# Designing a minibinder against a LytR/AlgR family response regulator

The target is a DNA-binding LytR/AlgR family response regulator from Actinomycetes.

Target sequence: MAGAPPADAEPRRPKVASTGSPGATDPAAEPEAAAAEDETIPVELAGVTRFITRSQVRYAEAQGDYARLHTEAGSHLVRIPLTALQERWASAGFVRIHRSTLVSLAHIREVRTERGRVSVVLKDAELQVSRRQGRELRARLLGAAPPATS

Starting binder: DEENEEAEIAFSLQQARFMRKLRKKLKGKKKENKRKLIILFMIVFKMEKEEAKESGLDDSAVEYYRKRFIEIMESLENQ

All structures and effects described here are computational predictions for the binding interface, not measurements.

## Round 1

Q: What do M47E and E50Y, both in the binder's second helix, do to the starting design?

A: They are predicted to destabilize the complex greatly, leaving no reliable binding pose. M47 lies against target V118, V129 and R131, and E50 against T113 and G116. Placing a charge beside valines is probably costly, though the bulky tyrosine may share the blame.

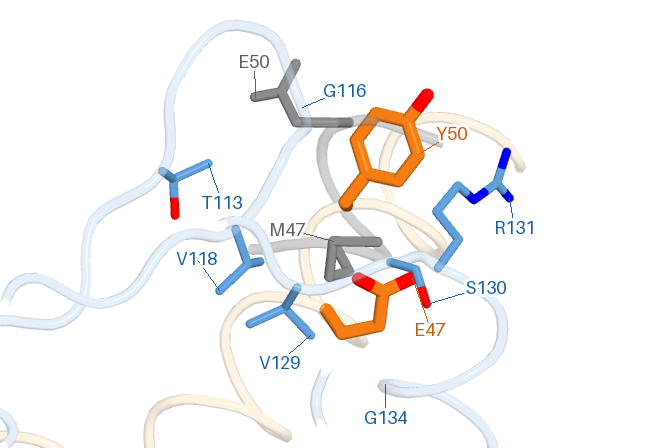
M47E and E50Y near target T113, V118, V129 and R131, with old side chains gray, new ones orange and target residues blue. These views use one predicted model apiece and draw its polar contacts as dashes; the text counts only contacts that most of the models share.

## Round 2

Q: How does the starting design respond to I39K and V44Y in the second helix?

A: Predicted affinity is far lower, and the binder's placement becomes uncertain. I39 normally meets target I108, while V44 nestles against L137 and R138 as well as L141. Lysine may be too polar for its spot, or tyrosine too large.

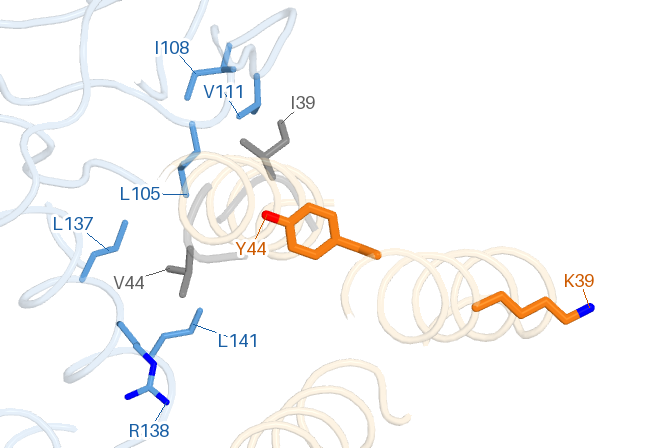
I39K and V44Y overlaid on the starting pose, near target I108, L137, R138 and L141.

## Round 3

Q: What follows from K36Q, M47V and E51D, all in the second helix?

A: The trio is predicted to stabilize the complex and becomes the reference, the best design so far. Q36 keeps target L105 and adds A106. V47 retains methionine's partners and adds G134. D51 forms salt bridges with R131 and R135, where glutamate reached only R135. Together these gains may outweigh binder K21's lost hydrogen bond to the target's L142 backbone.

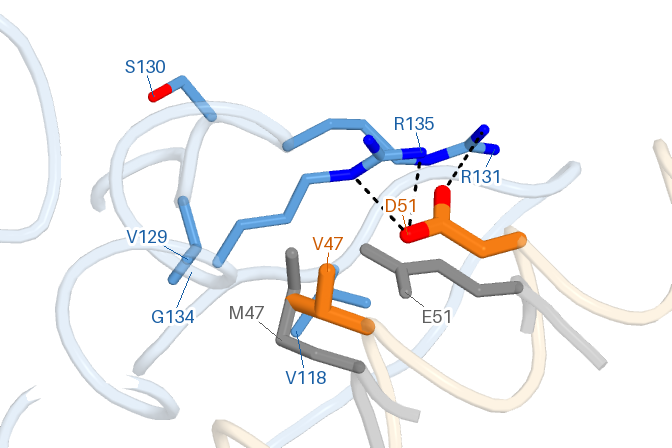
M47V and E51D with target V118, V129, R131, G134 and R135.

## Round 4

Q: What happens with R17E in the first helix and L40A in the second?

A: Predicted affinity is higher, and both substitutions carry forward. Position 17 has no lasting target contact either way. A40 still touches target L105 and L141 but gives up L137, which binder I43 now reaches, while binder F18 gains target R138. Alanine may let the helices settle closer, or the charge reversal may suit this arginine-rich surface.

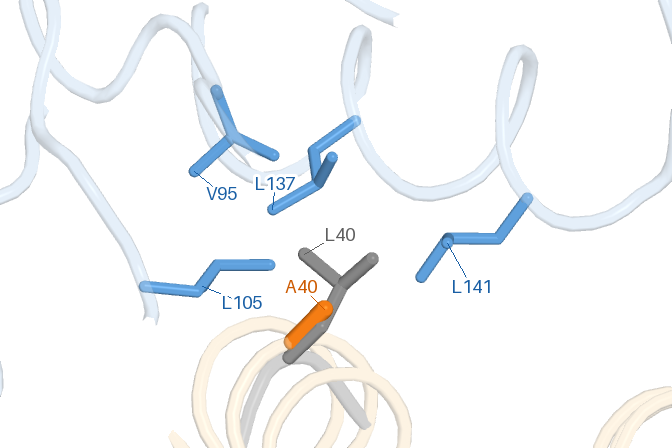
L40A among target V95, L105, L137 and L141.

## Round 5

Q: How does the reference take Q14M in the first helix, K30L in the loop and V44A in the second helix?

A: Predicted affinity falls sharply. M14 loses glutamine's contact with target R138, A44 keeps R138 but loses L137, and position 30 stays clear of the target. Binder F18 and K21 also shed contacts, although binder R68 gains target L142. Packing around R138 seems to loosen.

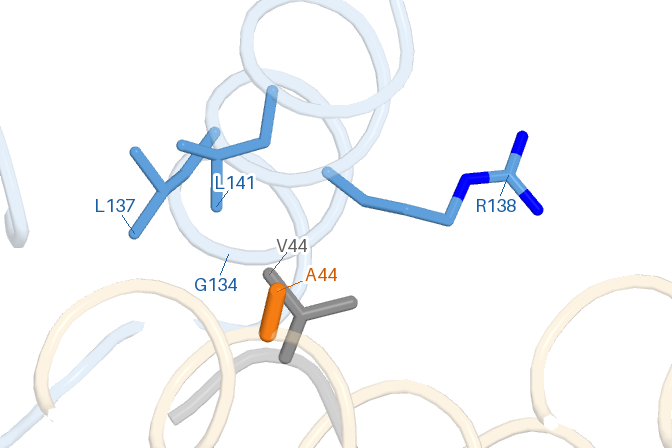
V44A beside target G134, L137, R138 and L141.

## Round 6

Q: What is the effect of K46F and E54H in the second helix?

A: Predicted affinity is essentially unchanged, so the reference stays. F46 adds target T113 to lysine's partners, V111 and V118. H54 only grazes R131, giving up a salt bridge, while binder E50 loses target T113 and D51 loses its bridge to R135. Added packing may offset weaker charge pairing.

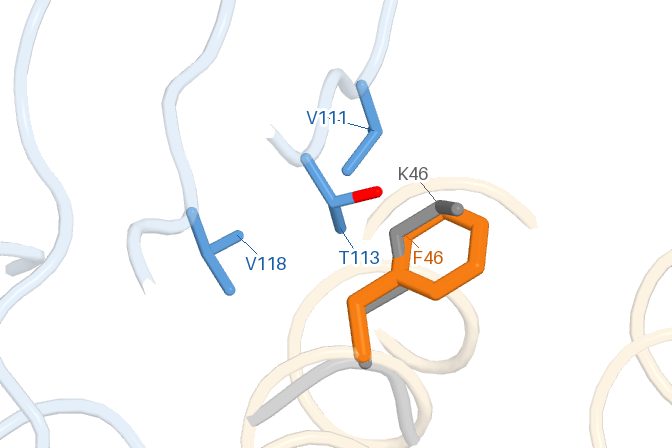
K46F with target V111, T113 and V118.

## Round 7

Q: What comes of F18D in the first helix and E32I in the second?

A: The pair is predicted to destabilize the complex severely, and no dependable pose emerges. F18 covers target R138 and L142, whereas binder E32 only brushes A106. Exchanging an aromatic ring for a small charged group beside leucine is the likelier cause.

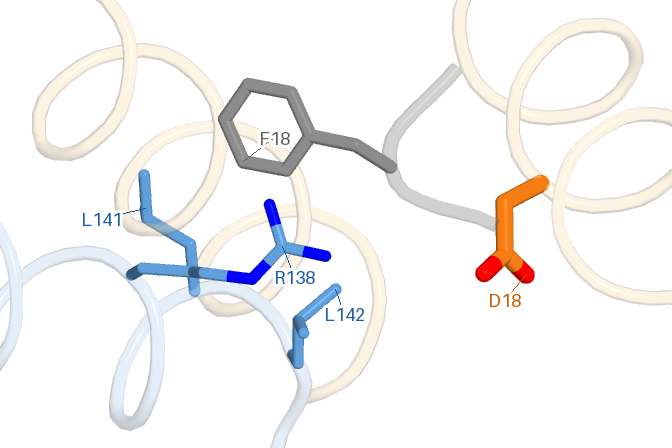
F18D overlaid on the reference pose, near target R138, L141 and L142.

## Round 8

Q: How do Q14W and K21Q in the first helix fare with E32L in the second?

A: Predicted affinity is much lower, with no convincing placement. In the reference, Q14 rests on target R138 and K21 on L142, while E32 is peripheral. Tryptophan may crowd the arginine, and glutamine offers leucine less hydrocarbon than lysine does, but these effects cannot be separated.

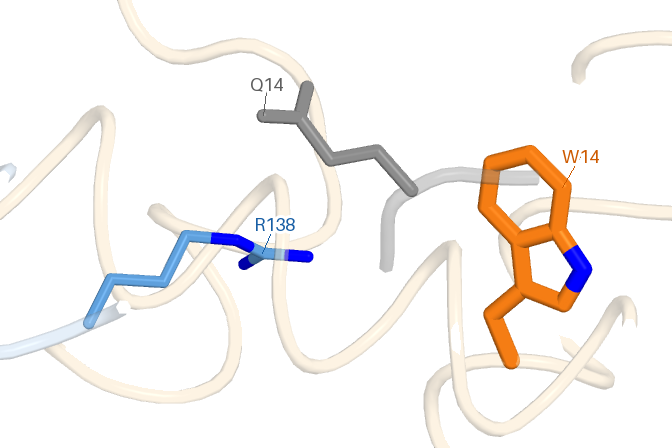
Q14W overlaid on the reference pose, beside target R138.

## Round 9

Q: What do E17F in the first helix and E48I in the second do?

A: They are predicted to destabilize the complex strongly, leaving the pose unresolved. E17 has no persistent target partner, but E48 both lies against target R138 and forms a salt bridge with it. Isoleucine cannot balance that charge, which plausibly explains the loss.

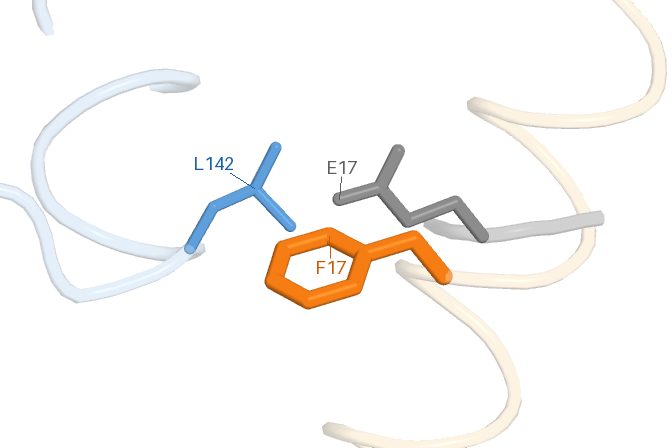
E17F overlaid on the reference pose, near target L142.

## Round 10

Q: What results from K30N in the loop and E54D in the second helix?

A: Predicted affinity holds about level, and neither substitution is kept. D54 preserves the salt bridge with target R131, suggesting that either acid serves. Previously free of the target, position 30 now hydrogen-bonds to the target's own E32, and binder F41 gains target L142, without evident benefit.

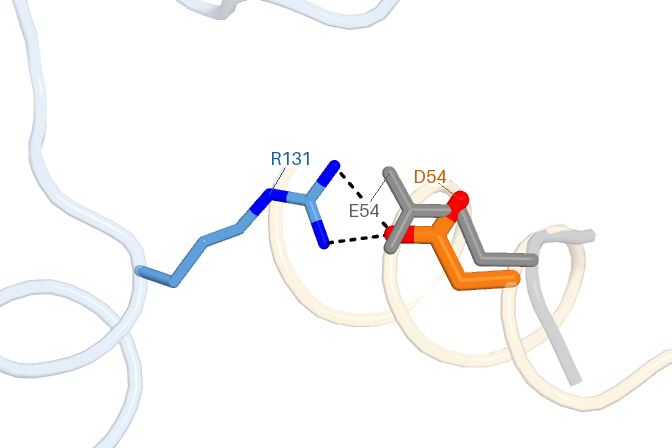
E54D beside target R131.

## Round 11

Q: What happens when Q14V in the first helix joins E32I and V44F in the second?

A: A large drop in affinity is predicted, and the binder finds no trustworthy pose. V44 fits against target L137 and R138, where a ring may lack room. Q14's contact with R138 is also at stake, while binder E32 has little contact to lose.

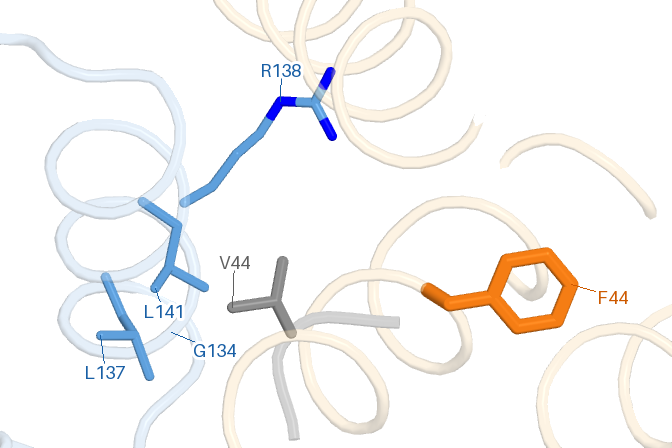
V44F overlaid on the reference pose, near target G134, L137, R138 and L141.

## Round 12

Q: How does the binder handle K21L in the first helix with E32R and E54P in the second?

A: These substitutions are predicted to destabilize the complex greatly, and its arrangement becomes uncertain. The original residues touch target L142, skim A106 and pair with R131, respectively. Losing that salt bridge was tolerated in round 6, so proline's tendency to disrupt helices, or the other substitutions, may matter more.

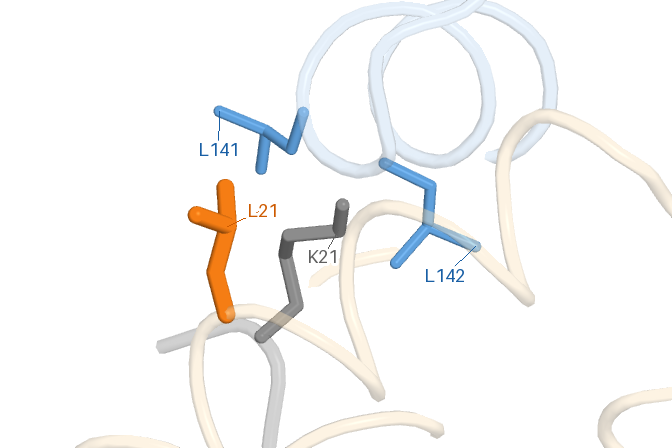
K21L overlaid on the reference pose, near target L141 and L142.

## Round 13

Q: What is the result of F18V in the first helix and R35Y in the second?

A: Predicted affinity is far lower, without a credible pose. Valine is hydrophobic but probably too short to span target R138 and L142 as F18 does. Tyrosine may also fail to reproduce R35's hydrogen bond to the target's I108 backbone.

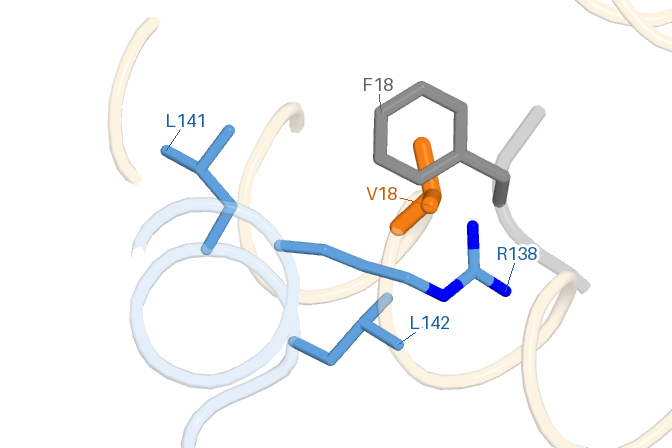
F18V overlaid on the reference pose, near target R138, L141 and L142.

## Round 14

Q: Where do Q14F in the first helix and R35A in the second leave the design?

A: The complex is predicted to be much less stable, with no well-defined pose. Alanine's side chain cannot hydrogen-bond to the target's I108 backbone, and phenylalanine puts a rigid ring where Q14 meets target R138. Either could be responsible.

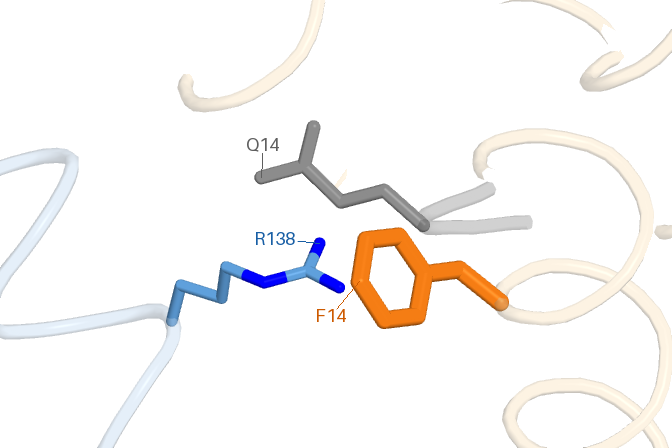
Q14F overlaid on the reference pose, beside target R138.

## Round 15

Q: What do K27E in the loop and K46A in the second helix bring?

A: They are predicted to stabilize the complex, and this variant becomes the reference. Position 27 stays off the target. A46 keeps target V118 but loses V111, as does binder M42, so the contacts do not explain the gain. Less positive charge near the target's arginines, or alanine's preference for helices, might contribute.

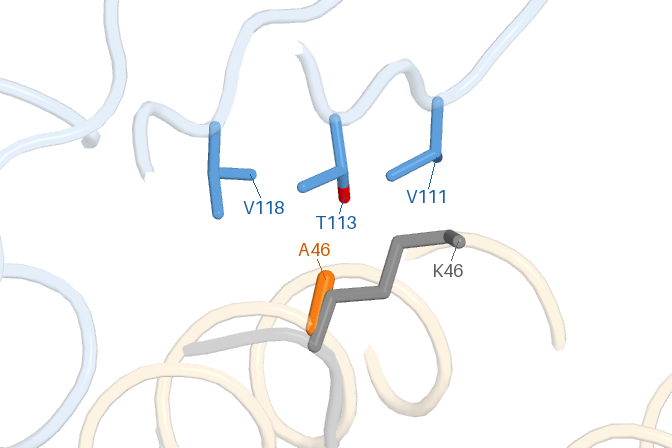
K46A with target V111, T113 and V118.

## Round 16

Q: How do K30N in the loop and F41N in the second helix affect the reference?

A: Predicted affinity drops steeply. Position 30 has no stable target contact, and N41 scarcely reaches target L141, which phenylalanine covered. Binder Q14 also loses target R138, and V47 loses V118. Since K30N was tolerated in round 10, the missing ring is the stronger suspect.

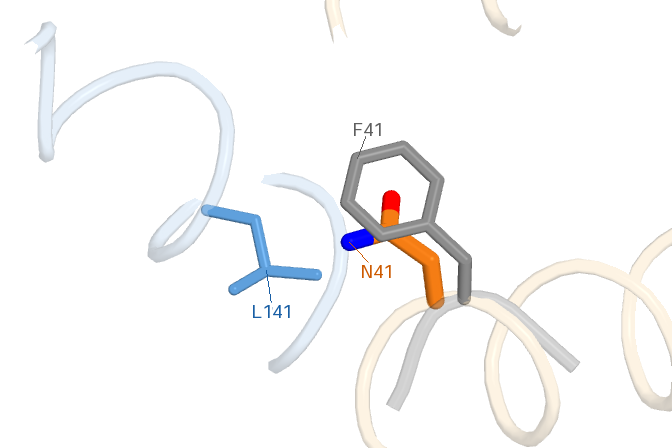
F41N beside target L141.

## Round 17

Q: What follows when K25N in the first helix is paired with E54D in the second?

A: The pair is predicted to destabilize the complex substantially. K25 hydrogen-bonds to the target's L141 backbone, but the shorter asparagine hardly makes contact. Binder Q14 loses target R138, while M42 regains V111. D54 keeps its bridge to R131, as in round 10, which points toward K25N.

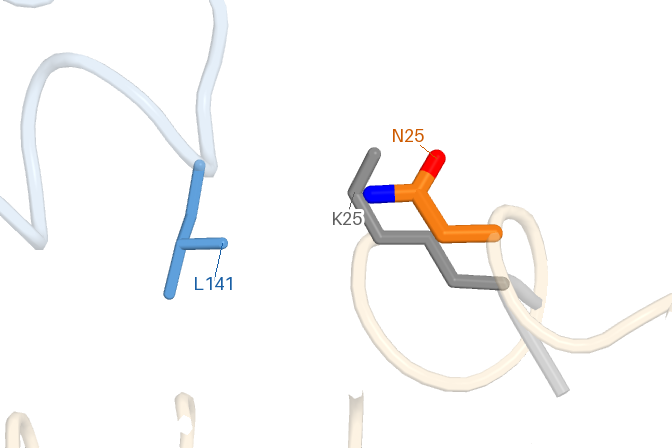
K25N beside target L141.

## Round 18

Q: What is the effect of F18L in the first helix and F41L in the second?

A: Predicted affinity is much lower. L18 keeps target L142 but loses R138, while L41 adds L142 to L141. Binder Q14 and K21 lose their contacts with R138 and L142, although M42 regains target V111. Hydrophobicity alone seems insufficient, and at least one ring's shape probably matters.

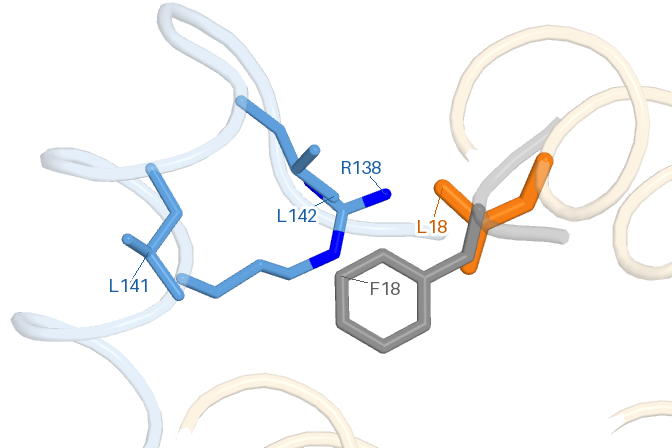
F18L with target R138, L141 and L142.

## Round 19

Q: How do K21A in the first helix and F41N in the second compare with the reference?

A: Predicted affinity is lower, so the reference stays. A21 and N41 only skim target L142 and L141, which their predecessors covered. Binder Q14 gains a backbone hydrogen bond with target R138, and F18 reaches L141, perhaps explaining why the loss is smaller than in round 16.

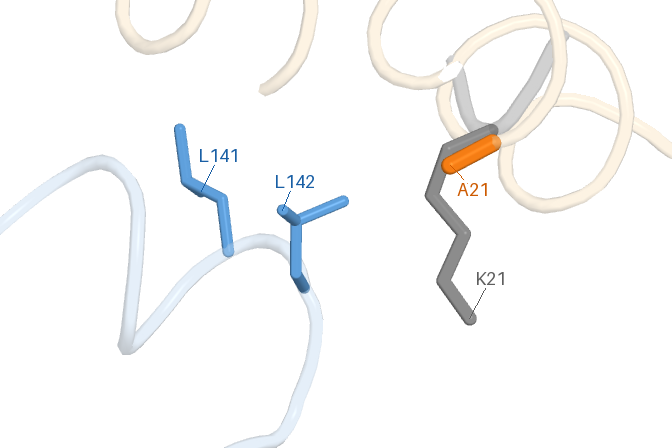
K21A near target L141 and L142.

## The final design

The best design comes from round 15 and carries R17E, K27E, K36Q, L40A, K46A, M47V and E51D. Its interface is confidently modelled, and its predicted affinity is far higher than the starting design's.

Final binder: DEENEEAEIAFSLQQAEFMRKLRKKLEGKKKENKRQLIIAFMIVFAVEKEDAKESGLDDSAVEYYRKRFIEIMESLENQ

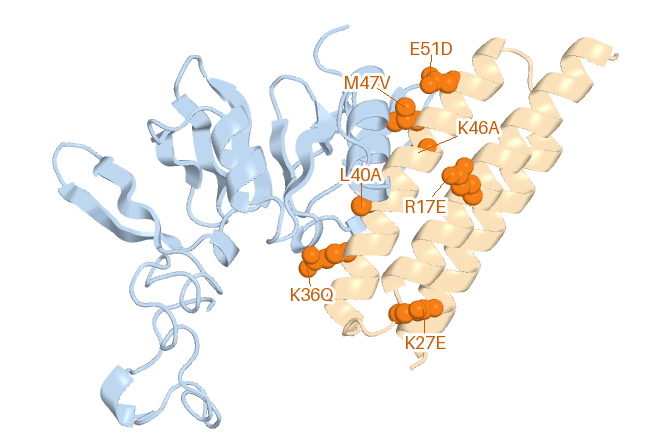
The whole final complex, with the target pale blue, the binder pale orange and side chains that differ from the start as orange spheres.

## What this target wants from a binder

Because substitutions came in groups, preferences at single positions are inferences.

The predictions favor a second helix with compact hydrophobic side chains. Binder I39, A40, I43, V44, A46 and V47 cover target L105, I108, V111, V118, V120, V129, L137 and L141, with Q36 beside L105 and A106. Phenylalanines at binder 18 and 41 suit target L142 and L141.

Around this core, they favor acids facing the target's arginines: binder E48 for R138, and D51 with an acid at 54 for R131. Binder Q14 rests on target R138 and K21 on L142, while the long side chains of K25 and R35 hydrogen-bond to the target backbone at L141 and I108.

The predictions argue against charges at binder 39 or 47, rings or alanine at 44, hydrophobic replacements at 14 or 48, proline at 54, and replacing either phenylalanine or the hydrogen-bond donors at 25 and 35.